The target is a phage gp6-like head-tail connector protein from Alphaproteobacteria. Its binding site is mostly helical, with a few loop residues, and mixes nonpolar side chains with arginines, glutamates and glutamines.

Target sequence: MSLEILEPPVGEPVSLTEVRTYLRIGTQGEDDLLALFVTAAREMFETRTGRALVSRRVRQNFLGPLQPGFLLPAASPVSLIYGVRQLLADGSSRAADPGLITLMDGKFKLQRDASDLSVDYQAGFASVAQIPQAYRLAILEEVGQALIRRDAEAVVAASQALKSGAFGQVRL

The starting design is a 68-residue minibinder: MSEKERFFEEVMAEAREVLDPDEARAMEEALRYVFGRAPPEPEERFREGLQRYFRRMEEERERRRAAA

Every structure and outcome here is computed, so a gain or loss in binding is a prediction and not a measurement. The binder meets the target with its second and third helices and the loop between them. Each trial makes one change to the best design so far, the incumbent, and is judged against it.

What happens with F46S, in the binder's third helix, where Phe46 rests against the target's Leu137 and Glu141? The result is a large predicted loss. The variant cannot be placed reliably on the target, but a small polar serine probably leaves bare the surface that the ring covers.

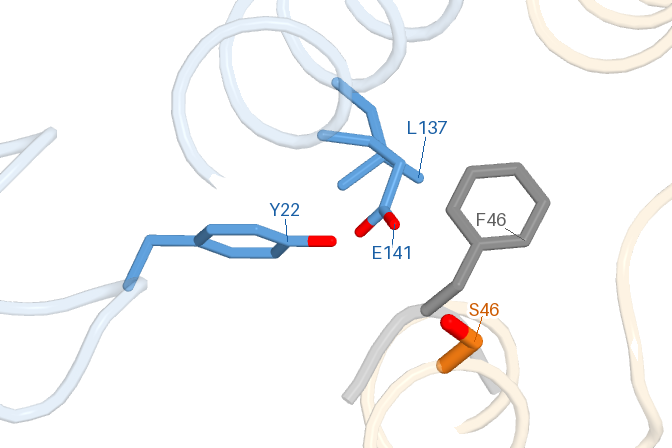
F46S laid onto the earlier design's pose, with the old side chain gray, the new one orange, and target residues Tyr22, Leu137 and Glu141 blue. Here and below, any dashes link polar atoms that lie close in one sampled model; the text follows the consensus of the predictions, so the two can differ.

How does a longer side chain, F46K, fare in place of that same ring? Computed binding goes down, and again no dependable pose emerges. Lysine's hydrocarbon stem may replace a little of the ring's bulk, but it brings a charge toward the target's nonpolar Leu137.

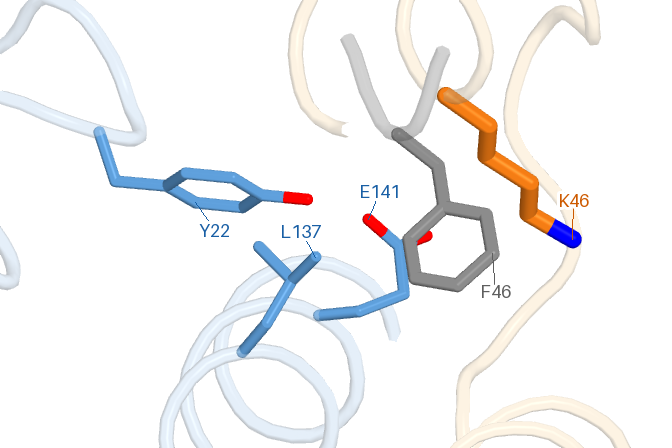
F46K laid onto the earlier design's pose, beside target Tyr22, Leu137 and Glu141.

What about P40R, in the binder's loop, where Pro40 only grazes the target's Glu141 and Gln145? This is a large predicted gain, and the variant becomes the incumbent. Arg40 brushes target Gln145, Ile148 and Arg149. Elsewhere, binder Glu29 settles against target Arg51, while binder Arg37 stops packing against target Glu142. Such light contacts hardly explain the size of the gain; perhaps a longer side chain and a freer backbone let the loop sit better.

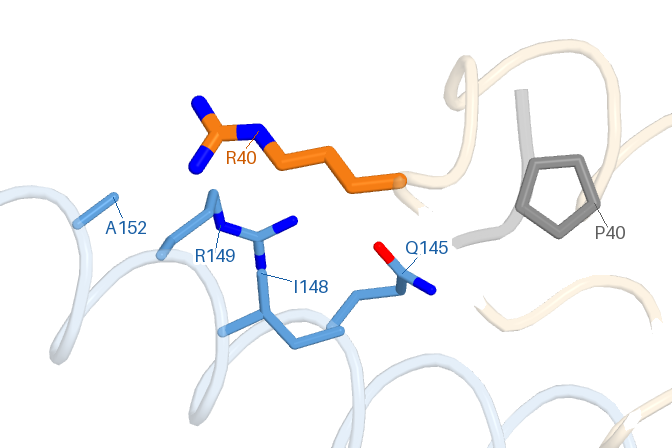
P40R, with the old binder laid onto the new pose, near target Gln145, Ile148 and Arg149.

Does R52F matter, given that Arg52 in the third helix has no lasting contact with the target in the incumbent? It is predicted to weaken binding. The phenylalanine finds no steady partner either, although binder Leu50 now meets target Leu137. The contacts leave the loss unexplained.

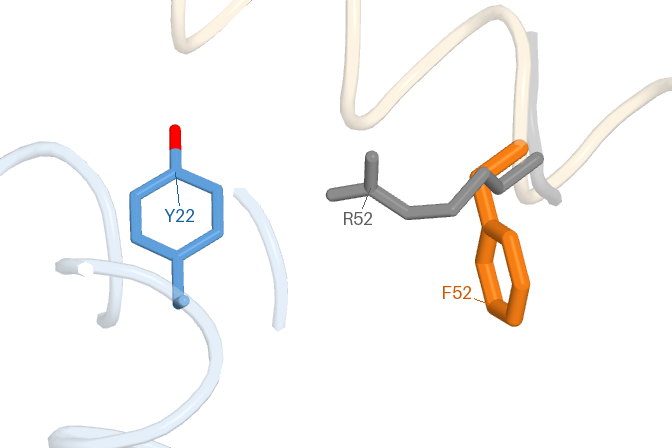
R52F, shown with target Tyr22.

In the second helix, Tyr33 lies against the target's Met44, Phe45 and Arg48, so what does Y33R do? Computed binding drops sharply, leaving no trustworthy pose. The likely reason is that a ring suited to methionine and phenylalanine gives way to a positive charge beside a target arginine.

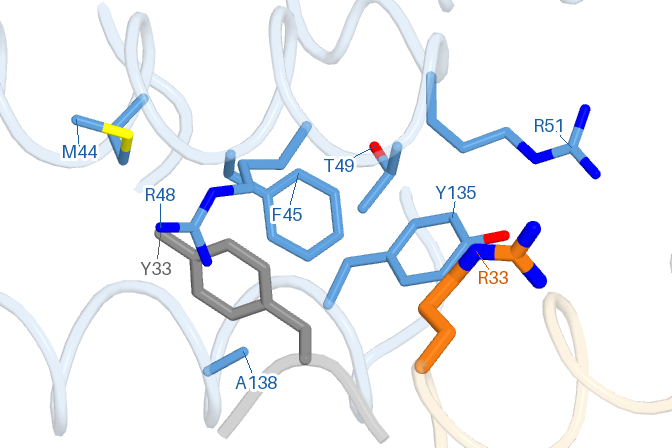
Y33R laid onto the earlier design's pose, with target residues including Met44, Phe45 and Arg48.

What if F46H puts a different ring where the binder's phenylalanine meets target Leu137 and Glu141? The predicted loss is large, and the binder's placement becomes uncertain. Histidine is smaller and more polar, which suggests that a ring alone is not enough here.

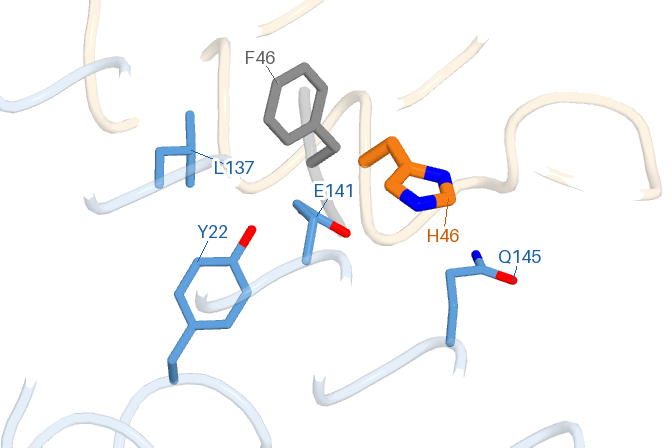
F46H among target Tyr22, Leu137, Glu141 and Gln145.

And F46M, which offers those same target residues a flexible nonpolar chain instead of phenylalanine? It is predicted to weaken binding, though less severely than serine or histidine. Met46 keeps both partners. Binder Tyr33 adds a hydrogen bond to the backbone of target Phe45, and both it and binder Arg37 pack against target Glu142, while Arg37 leaves target Met44. Nonpolar bulk seems to preserve the pose, with phenylalanine's broad, flat face probably fitting best.

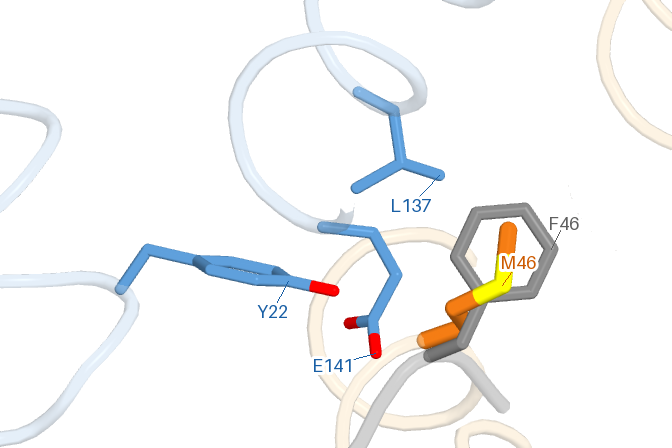
F46M beside target Tyr22, Leu137 and Glu141.

What comes of G49I, where the third helix's Gly49 just skims target Leu137? Computed binding goes down steeply. Ile49 reaches target Tyr22 and Leu137, and binder Arg37 packs against target Glu142. Binder Arg45 gains a hydrogen bond to the backbone of target Tyr22, but loses its salt bridge with target Glu141 and nears the like charge of target Arg24. The branched side chain may be crowding this part of the interface into a poorer arrangement.

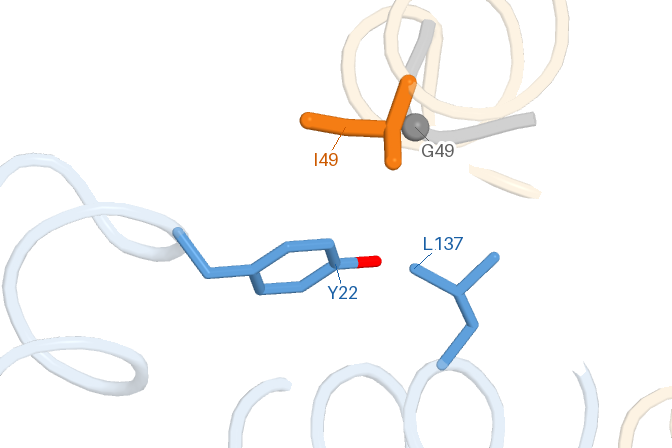
G49I with target Tyr22 and Leu137.

How does Y33L fare, with leucine replacing the ring that touches target Met44, Phe45 and Arg48? It brings a large predicted loss, with no reliable pose to inspect. Being nonpolar is apparently insufficient, as leucine lacks tyrosine's reach, flat face and hydroxyl.

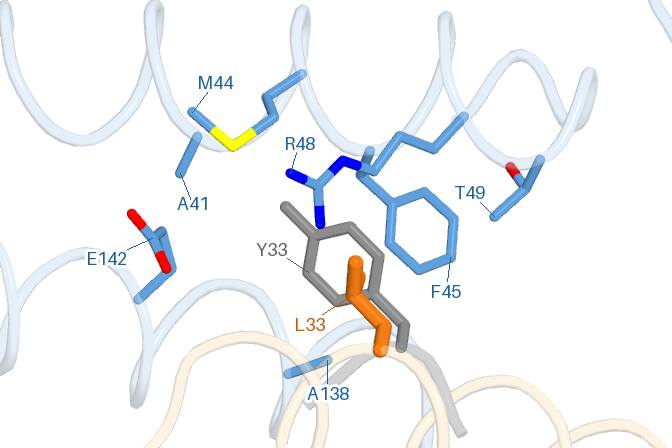
Y33L with target residues including Met44, Phe45, Arg48 and Glu142.

The binder's Pro42 sits in the loop without a steady hold on the target, so what follows from P42L? The change is predicted to weaken binding greatly. Leu42 also stays clear of the target. Binder Arg37 and Leu50 gain packing against target Glu142 and Leu137 respectively, and binder Glu29 loses its packing against target Arg51. These shifts do not account for the loss; the proline may help shape the turn into the third helix.

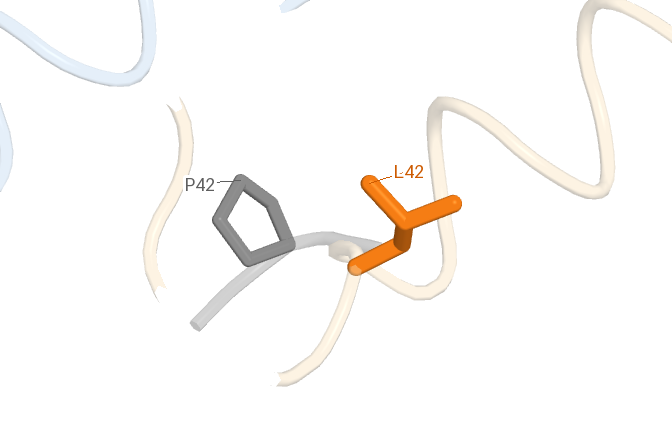
P42L, with the old binder laid onto the new pose and no target residue near enough to draw.

What does G49A do, adding a methyl group to the glycine that skims target Leu137? Computed binding goes up, and G49A joins P40R in the incumbent. Ala49 nestles against target Tyr22, although binder Glu29 no longer packs against target Arg51. Unlike isoleucine, alanine leaves the salt bridge of binder Arg45 intact, so the space seems to suit a small group. Alanine also generally steadies a helix better than glycine does.

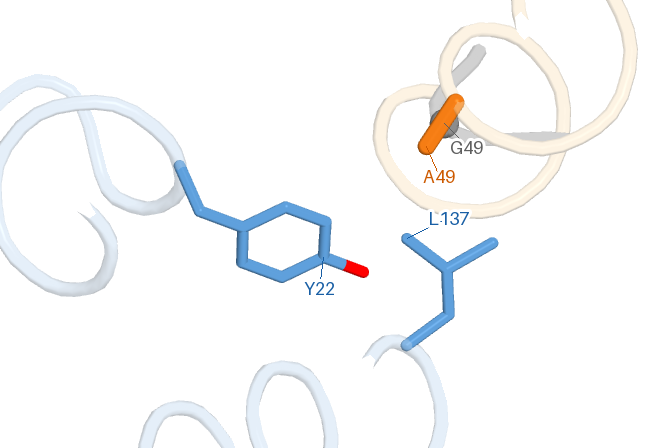
G49A with target Tyr22 and Leu137.

In this incumbent, binder Tyr33 touches target Thr49 and Glu142 as well as Met44, Phe45 and Arg48, so how does Y33R fare now? Once more there is a large predicted loss, and the pose is unresolved. Arginine appears just as poorly matched to this patch as before.

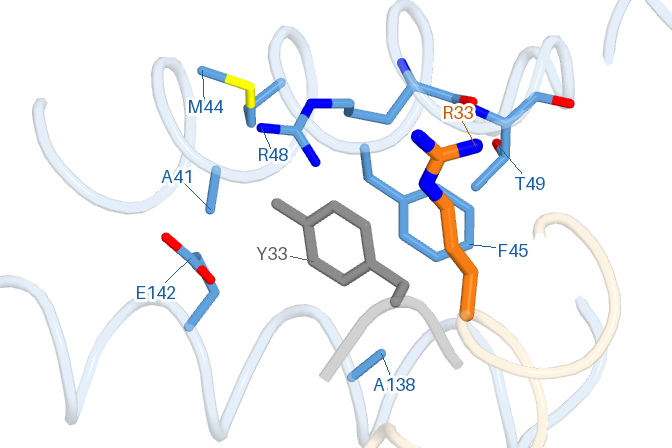
Y33R laid onto the earlier design's pose, with target residues including Met44, Phe45, Arg48, Thr49 and Glu142.

What about E23G, in the second helix, where Glu23 makes no consistent contact with the target? Computed binding is essentially unchanged, and the incumbent stays. Glycine makes no such contact either, so this side chain probably contributes little to the interface.

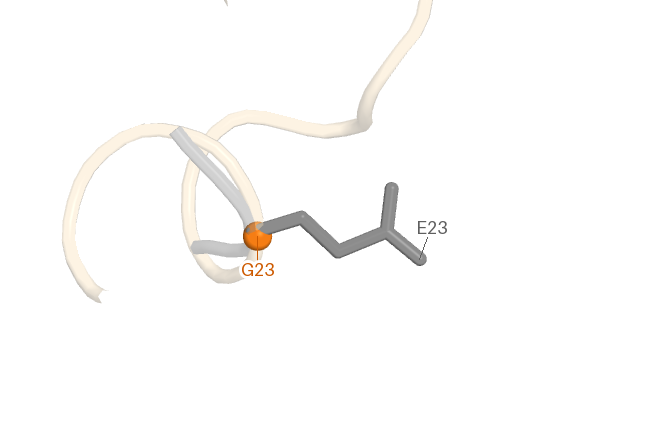
E23G, with no target residue close enough to show.

Binder Arg40 now leans on target Ile148 and has a backbone hydrogen bond to target Gln145, so what happens when R40P restores the proline? Computed binding falls a long way. Pro40 holds no steady contact with the target. Proline lacks both arginine's reach and a backbone NH, and it restricts the loop, any of which could explain why the swap favors arginine in both directions.

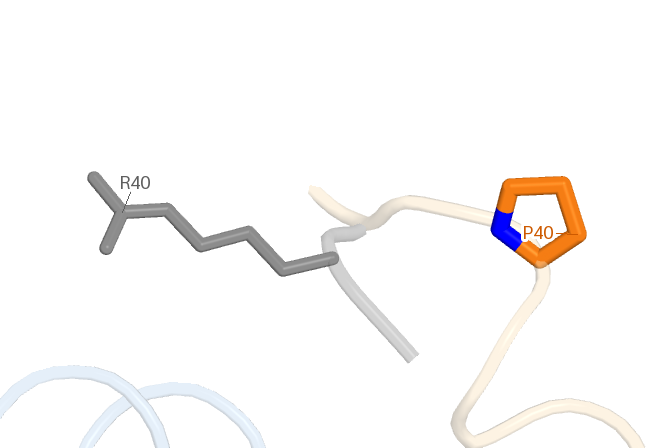
R40P, with the old binder laid onto the new pose and no target residue within drawing range.

What does R45Y do in the third helix, where Arg45 lies along target Tyr22 and Leu23 and forms a salt bridge with target Glu141? A large predicted loss follows. Tyr45 keeps the packing and adds target Arg24, but the salt bridge is gone. That bridge also disappears with G49I, which supports the inference that the charge pair matters more than extra packing.

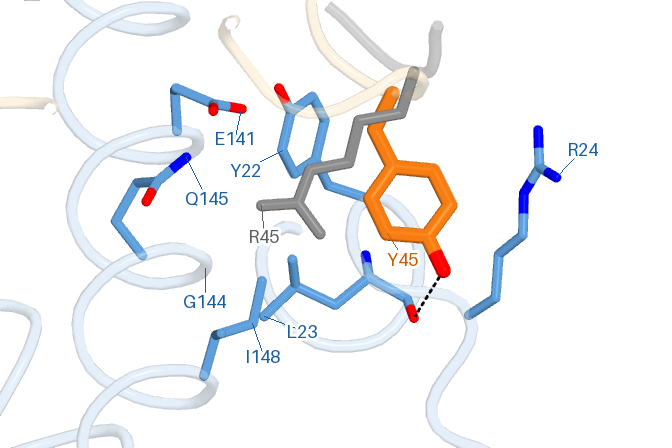
R45Y with target residues including Tyr22, Leu23, Arg24 and Glu141.

How does P39G turn out, at a loop proline that rests on target Gln145? It is predicted to strengthen binding and is carried forward. Gly39 has no steady target contact itself. Binder Glu29 now meets target Thr49, binder Val34 meets target Glu141, and binder Tyr33 hydrogen-bonds to the backbone of target Phe45. Binder Arg37 leaves target Met44 and the like charge of target Arg149. A more flexible loop may let the second helix seat more closely.

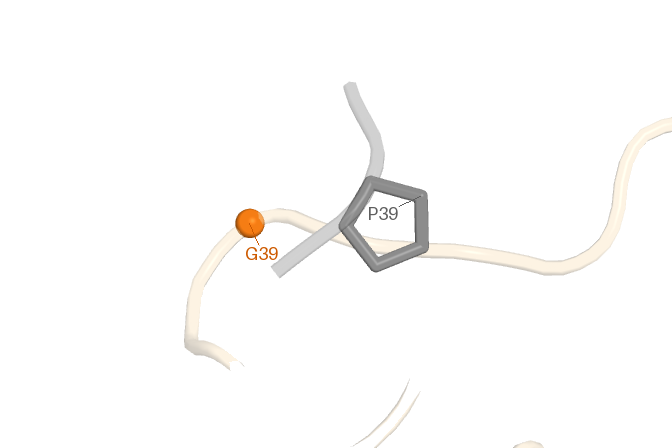
P39G, with the old binder laid onto the new pose and no target residue near enough to draw.

The best design overall carries P39G, P40R and G49A, for a large predicted gain over the start: MSEKERFFEEVMAEAREVLDPDEARAMEEALRYVFGRAGREPEERFREALQRYFRRMEEERERRRAAA

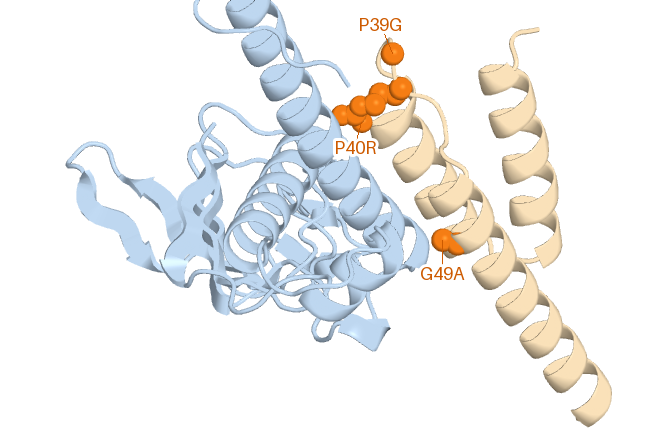
The whole final complex, with the target pale blue, the binder pale orange, and the side chains that differ from the start as orange spheres.

So what does this target want from a binder? The predictions favor tyrosine at binder position 33, against target Met44, Phe45 and Arg48, and phenylalanine at 46, against target Leu137 and Glu141. They favor arginine at 45 to pair with target Glu141, and a small alanine at 49 beside target Tyr22. In the loop they prefer glycine at 39, proline at 42 and arginine at 40, which in the final model packs against target Gln145 and forms a salt bridge with target Glu142.

Around these, binder Ala26, Met27 and Ala30 cover target Pro132, Ala134 and Tyr135, while binder Glu29 and Glu48 pair with target Arg51 and Arg24 respectively, though no trial tests those positions. The predictions argue against arginine or leucine at 33, polar or flexible substitutes at 46, giving up the charge at 45, a bulky branched residue at 49, and phenylalanine at 52.